A minibinder against a DUF3467 domain-containing protein from Mesorhizobium

A lone phenylalanine was the only aromatic residue at the site examined on this target, a DUF3467 domain-containing protein from Mesorhizobium. It lay among strands bearing aliphatic, polar and positively charged side chains, and loop residues completed the surface.

Target sequence: MQTPIEGDSMSPSIPPRRCDRHLDRAIRGQEKAERTDMNQRVEKIIDRPDAPEIFCDGTLAISFRQDVLRLTLYSDRIDAAERANINRVVVGQLSIPPAGFVDLYNQMTAVMARLTQAGKVHPVELPQQQASQEQFQQK

The binder was a 68-residue miniprotein that could not at first be placed on the target with confidence.

Starting sequence: SNEEIIETLEEALDYVKQLRAIMGDDVDEVVPNFSGRAYEVMEYLGIPTEQPYNKLIEEIEKAIEELQ

In silico complex, binder last:
Amino acid sequence: MQTPIEGDSMSPSIPPRRCDRHLDRAIRGQEKAERTDMNQRVEKIIDRPDAPEIFCDGTLAISFRQDVLRLTLYSDRIDAAERANINRVVVGQLSIPPAGFVDLYNQMTAVMARLTQAGKVHPVELPQQQASQEQFQQK
Amino acid sequence: SNEEIIETLEEALDYVKQLRAIMGDDVDEVVPNFSGRAYEVMEYLGIPTEQPYNKLIEEIEKAIEELQ
């Protein structure tokens, strides 16, 4: 018969915790609160297993409305009636405020530099665009 | 050539019209994901690619008409 956790059953988390710890921290915290500023901190990253995963082949457009950017995501699908044809199907939209978009841009720029250095992506050489550019200049 | 420029603009125009039909025209600006050739043609002609749908369509249509 496991009876007694009675000495440990007194929860220190309610009465004694508040009196003792708050007084000590209140004295030091009062002097530092005026100098410490209000800092925002990221305490935890919380995983949500049911968060959706979205696959896309790219964006159809980036639009801007009322201080929000919207990336319209697409994925290519082989046309069921004509398998030589590919349709671009909208699979979602990503709406993000400008500050978040700047953060995304910085991350994408860093990743692109590493992908290029590793040879996993290559700059597009556009001989047809070079020829088209020269045609425009001939006008 | 003007014919090649017109063809590029017509393809870009169709793309923008399809985007407007799907996404709606209640945006302040849109930057369609045009081909590199279309971007270069629009830059050459002075057509900003970051505009509301209807203005972008209007400027592309005007450019096509002027080149014919």
């Amino acid at each position: 018969m496991q009876t007694p956790i009675e000495g440990d059953s007194m929860s220190p988390s309610i009465p004694p915790r508040r009196c003792d710890r708050h007084l000590d921290r209140a004295i030091r915290g009062q002097e530092k609160a005026e100098r410490t500023d209000m800092n925002q901190r990221v305490e935890k990253i919380i995983d949500r297993p049911d968060a959706p995963e979205i696959f896309c082949d790219g964006t159809l457009a980036i639009s801007f409305r009322q201080d929000v950017l919207r990336l319209t995501l697409y994925s290519d699908r082989i046309d069921a009636a004509e398998r030589a044809n590919i349709n671009r199907v909208v699979v979602g939209q990503l709406s993000i405020p400008p500050a978040g978009f700047v953060d995304l841009y910085n991350q994408m720029t860093a990743v692109m530099a590493r992908l290029t250095q590793a040879g996993k992506v290559h700059p597009v050489e556009l001989p047809q665009q070079q020829a088209s550019q020269e045609q425009f200049q001939q006008k | 050539s003007n014919e090649e420029i017109i063809e590029t603009l017509e393809e870009a125009l169709d793309y923008v019209k399809q985007l407007r039909a799907i996404m709606g025209d209640d945006v302040d600006e849109v930057v369609p994901n045009f081909s590199g050739r279309a971007y270069e043609v629009m830059e050459y002609l002075g057509i900003p690619t970051e505009q509301p749908y209807n203005k972008l369509i209007e400027e592309i249509e005007k450019a096509i008409e002027e080149l014919q």

Each step made one mutation in the best design so far, called the incumbent. All structures and binding effects described here were estimated by computation, and only experiments could confirm them.

Step 1. In the model, G36→L appeared to boost binding. The leucine, in the binder's second helix, rested against target loop residues V124 and P127. Glycine has no side chain to bury and tends to destabilize helices, so leucine may have helped through both hydrophobic contact and a steadier helix. The uncertain starting pose allowed no comparison with earlier contacts. The L36 design became the incumbent.

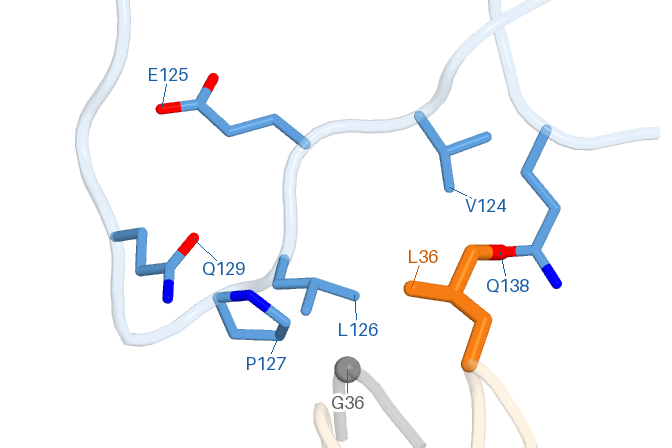
G36→L is shown with the old residue in gray, the new side chain in orange and target residues, including V124, L126 and P127, in blue. These views use one predicted model apiece and draw its polar contacts as dashes; the text counts only contacts that most of the models share.

Step 2. M23→E was a large predicted gain for binding. Methionine, in the binder's first helix, had lain against target T72 and Q93. Glutamate instead formed a hydrogen bond with target S63 and a salt bridge with target R70, suggesting that this polar, positively charged patch suited a carboxylate. Binder L19 also gained contact with target A61, and binder D28 with target R65. The mutation was carried forward.

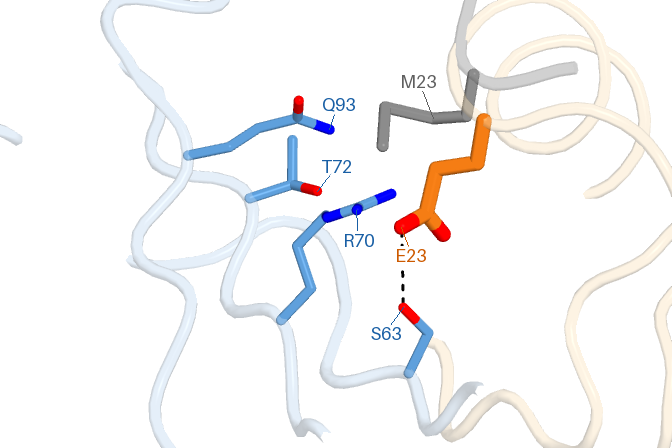
M23→E is shown beside target S63, R70, T72 and Q93.

Step 3. The likely effect of E23→Y was much weaker predicted binding. Tyrosine leaned on target T72 and hydrogen-bonded to target Q93, the partners methionine had used. The links to target S63 and R70 disappeared, as did the contact between binder L19 and target A61. A bulky neutral ring apparently could not replace the carboxylate, and glutamate stayed.

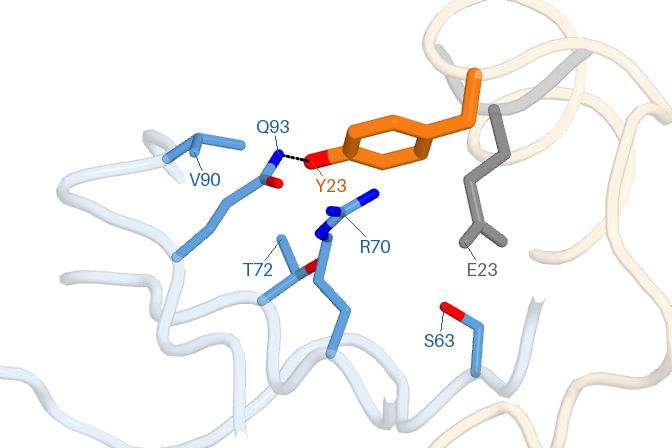
E23→Y is shown among target S63, R70, T72, V90 and Q93.

Step 4. D28→T was predicted to bind far more loosely than the incumbent. In the binder's strand, aspartate had paired its backbone with target F64, nestled against F64 and R65, and hydrogen-bonded to the backbone of target Q66. Threonine kept the pairing and made another bond to the F64 backbone, but lost the rest. Its neutral, branched side chain probably fitted less well beside the arginine. Aspartate was retained.

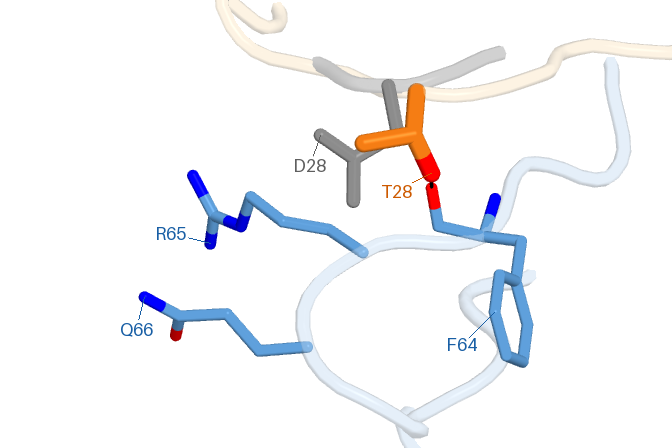
D28→T is shown with target F64, R65 and Q66.

Step 5. The computed affinity of the E50→V variant seemed about the same as the incumbent's. Neither glutamate nor valine made a lasting target contact from this binder loop, which plausibly explained why exchanging a charge for a hydrophobic group mattered so little. The mutation was not adopted.

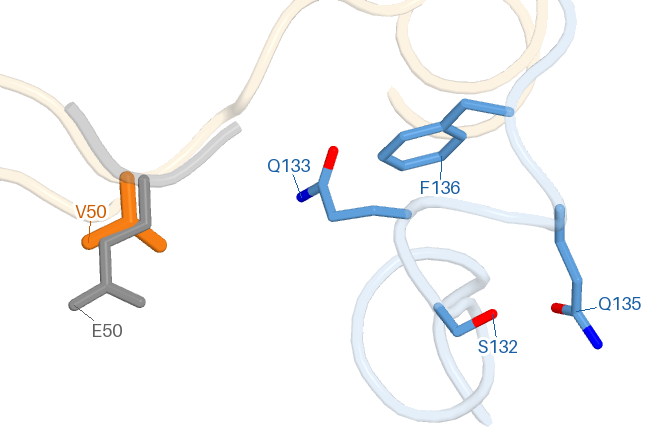
E50→V is shown with target S132, Q133, Q135 and F136.

Step 6. For E29→D, the model returned essentially unaltered binding. Both residues, in the binder's strand, met target F64 through a hydrogen bond between backbones. Such a bond uses no side-chain atoms, so it could survive shortening the acid by one carbon. The incumbent stood.

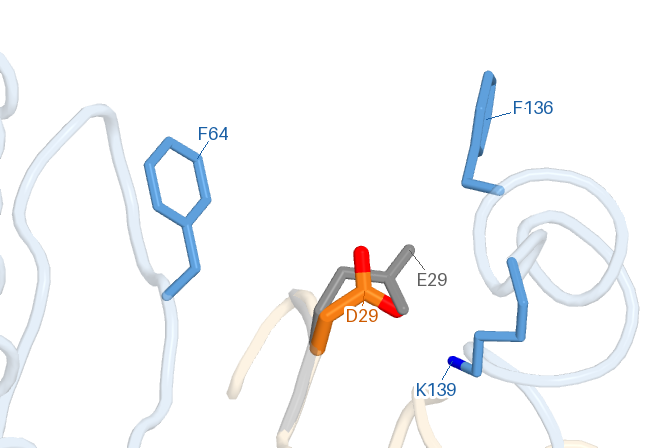
E29→D is shown near target F64, F136 and K139.

Step 7. E23→L appeared to compromise modelled binding severely. Leucine touched target T72 but could offer neither the hydrogen bond to target S63 nor the salt bridge to target R70. Binder D28 also lost contact with target R65. As with methionine and tyrosine, packing seemed a poor substitute for the acid's polar interactions, and the mutation was discarded.

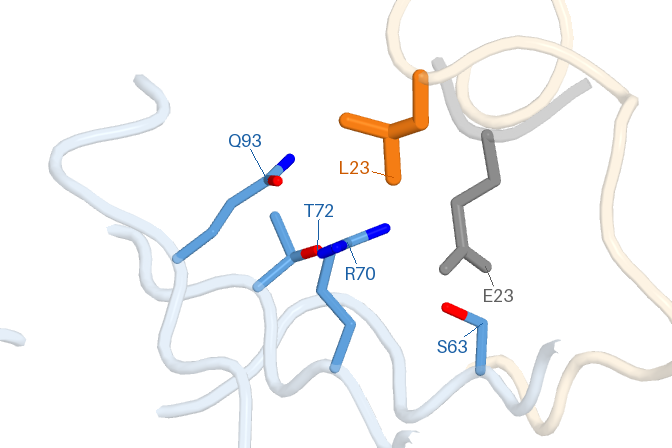
E23→L is shown facing target S63, R70, T72 and Q93.

Step 8. N33→V was a predicted loss for binding. From a binder loop, asparagine had hydrogen-bonded to the backbone of target T59. Valine could only rest against T59, although it preserved both packing and backbone pairing with target L60. The pose shifted, and binder D28 parted from target R65. The amide may have helped hold the binder in register, and asparagine was kept.

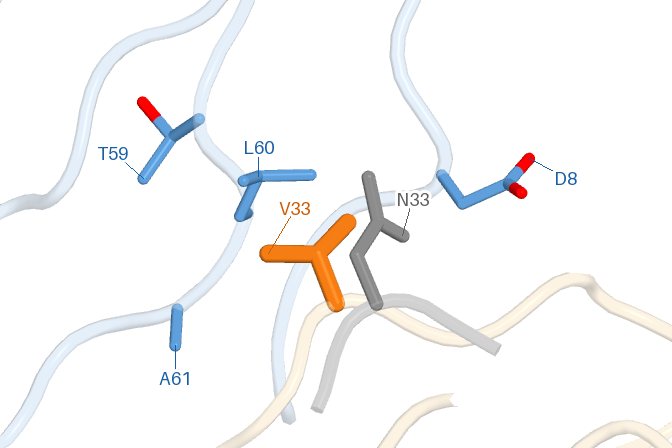
N33→V is shown with target D8, T59, L60 and A61.

Step 9. The expected effect of E23→R was much weaker binding. The mutation replaced the salt bridge with a positive charge close to target R70 and removed the bond to target S63. The new arginine touched and hydrogen-bonded to target Q93, while binder D28 lost its packing against target F64 and R65. Repulsion probably added to the cost of losing the acid. Glutamate remained.

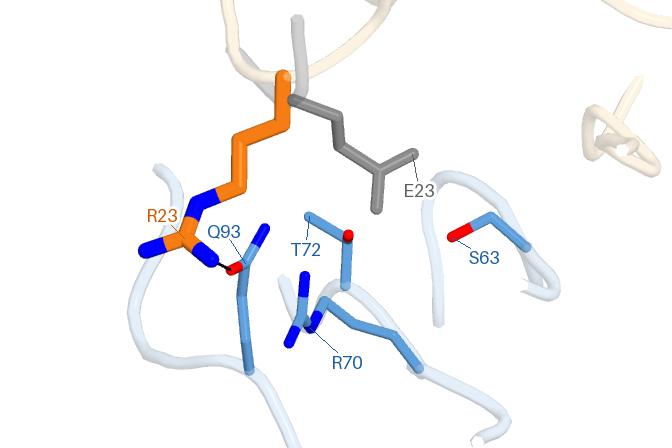
E23→R is shown beside target S63, R70, T72 and Q93.

Step 10. I47→T was practically indistinguishable from the incumbent in predicted binding. Neither side chain engaged the target consistently from this binder loop, so the smaller, more polar threonine apparently had little to disturb at the interface. Isoleucine was left in place.

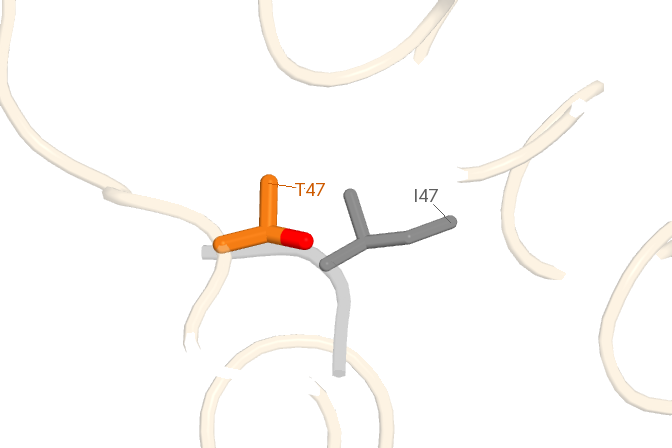
I47→T is shown with no target residue near enough to be drawn.

Step 11. The modelled affinity of the E29→F variant was higher than the incumbent's. Phenylalanine kept the backbone bond to target F64 and also packed against that residue, as neither acid had done. Contact between the two aromatic residues was the likely source of the gain. Binder D26 acquired a backbone hydrogen bond to target R65, while binder D28 lost its contact with that arginine. The mutation joined L36 and E23 in the incumbent.

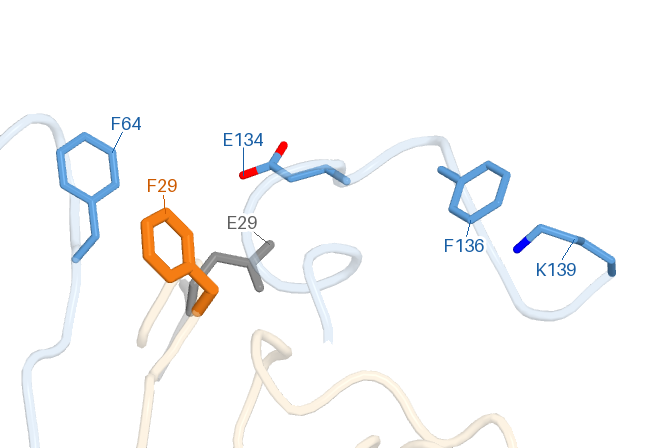
E29→F is shown with target F64, E134, F136 and K139.

Step 12. For Y39→Q, the calculation gave little change in binding. Tyrosine, in the binder's second helix, had lain across target L126 and P127, whereas glutamine only grazed L126. The pose shifted, separating binder E43 from target P127 and bringing binder V27 against target R65. The new contact may have offset the losses, or the lost ones may have contributed little. Tyrosine stayed.

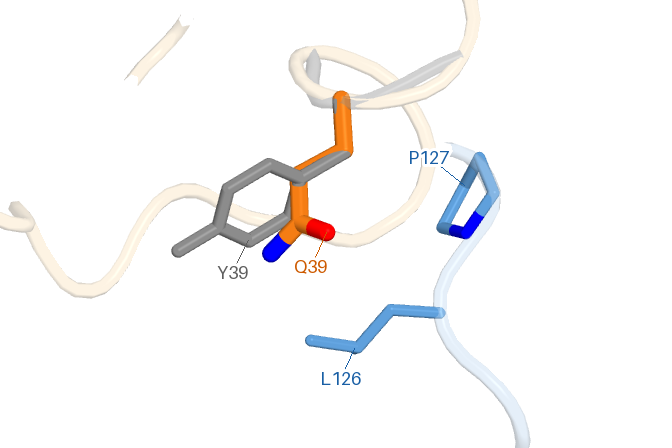
Y39→Q is shown with target L126 and P127, the old binder being laid onto the new pose.

Step 13. E23→D appeared neutral in the model. In this incumbent, the binder's glutamate still bonded to target S63 but no longer showed its salt bridge with target R70. Aspartate kept the S63 bond and made both a salt bridge and a backbone hydrogen bond with R70. These additions brought no clear advantage, suggesting that either acid could serve. Glutamate was retained.

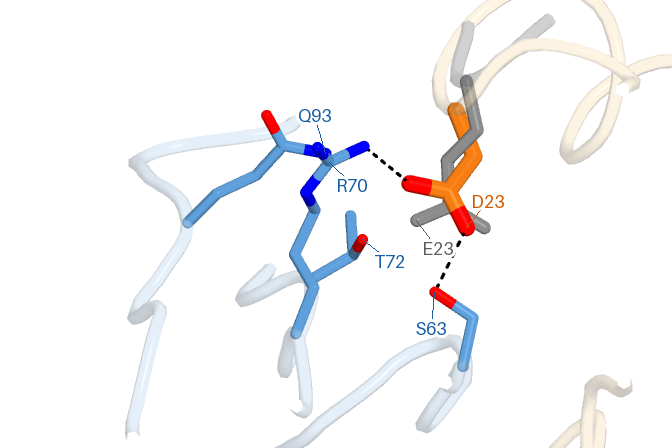
E23→D is shown among target S63, R70, T72 and Q93.

Step 14. F29→M was a loss for computed binding. Methionine preserved the backbone bond to target F64 but not the packing, and the return of the salt bridge between binder E23 and target R70 did not make up the difference. A flexible hydrophobic chain seemed unable to stand in for a broad, flat ring. The mutation was dropped.

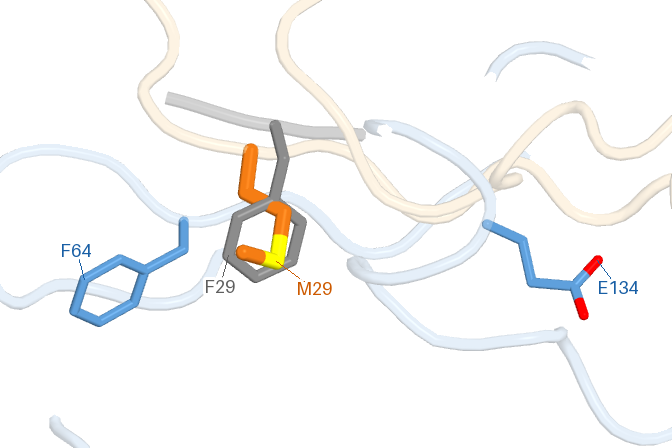
F29→M is shown near target F64 and E134.

Step 15. E50→V, tried again on the newer incumbent, was expected to leave binding neither stronger nor weaker. This binder loop position still had no persistent partner on the target. Binder V27 gained contact with target R65, to no evident benefit, and the incumbent was unchanged.

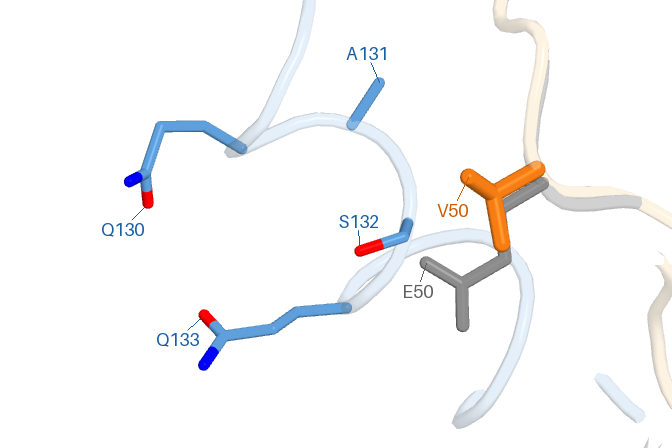
E50→V is shown with target Q130, A131, S132 and Q133.

Step 16. D26→W was predicted to bind more loosely than the incumbent. Aspartate, in the loop before the binder's strand, had held target R65 through a salt bridge and a backbone hydrogen bond, whereas tryptophan merely brushed it. Binder V27 gained contact with that arginine, and binder E43 lost contact with target Q128. Removing the complementary charge was the probable cost, and aspartate stayed.

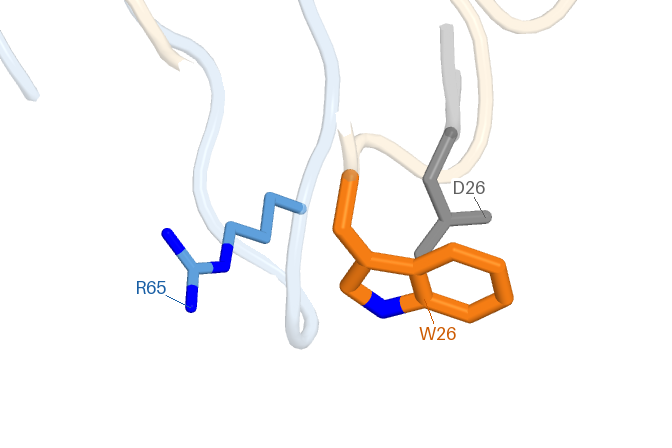
D26→W is shown beside target R65.

Step 17. The predicted affinity of the F29→V variant was lower than the incumbent's. Valine maintained the backbone pairing with target F64 but no longer packed against it, and binder D26 lost its backbone bond to target R65. Although valine generally suits strands, it presumably lacked the reach and surface of the ring. Phenylalanine was kept.

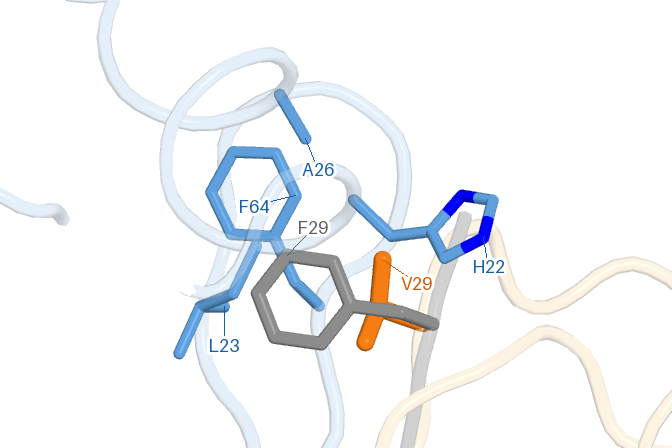
F29→V is shown with target H22, L23, A26 and F64, the old binder being laid onto the new pose.

Step 18. For F29→W, the model indicated roughly unaltered binding. Tryptophan retained both the backbone bond and the packing with target F64, and also reached target L69. The salt bridge between binder E23 and target R70 reappeared. An aromatic ring seemed to be what mattered at this position, with no clear reward for a larger one. The incumbent stood.

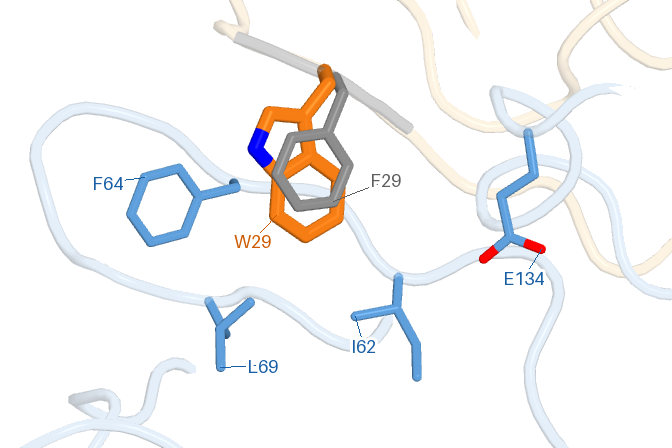
F29→W is shown with target I62, F64, L69 and E134.

The best design overall carried M23→E/E29→F/G36→L. It was predicted to bind far better than the starting design, and its interface was modelled with confidence.

Final sequence: SNEEIIETLEEALDYVKQLRAIEGDDVDFVVPNFSLRAYEVMEYLGIPTEQPYNKLIEEIEKAIEELQ

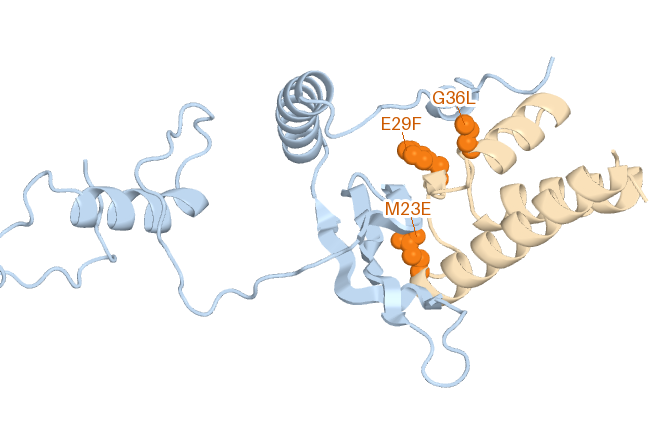
The whole final complex is shown with the target in pale blue, the binder in pale orange and the side chains that differ from the start as orange spheres.

The predictions favored a binder that paired its backbone with the target's strand, joining binder D28 and F29 to target F64, binder V31 to target I62, and binder N33 to target L60. Binder Y15, L19, V27 and V30 packed along the same strand, although none was tested by mutation. At the target loop around V124 and P127, leucine was preferred to glycine at binder position 36. Binder positions 39, 47 and 50 tolerated the replacements tried.

Elsewhere on the binder, the predictions favored an acid of either length at position 23, bonded to target S63 near R70, and an aromatic ring at position 29 against target F64. They also favored keeping aspartates at positions 26 and 28, beside target R65 and Q66, and asparagine at position 33 for the backbone of target T59. The choices to avoid were above all a hydrophobic, aromatic or positive side chain at 23 and threonine at 28, followed by tryptophan at 26, valine at 33 and the nonaromatic residues tried at 29.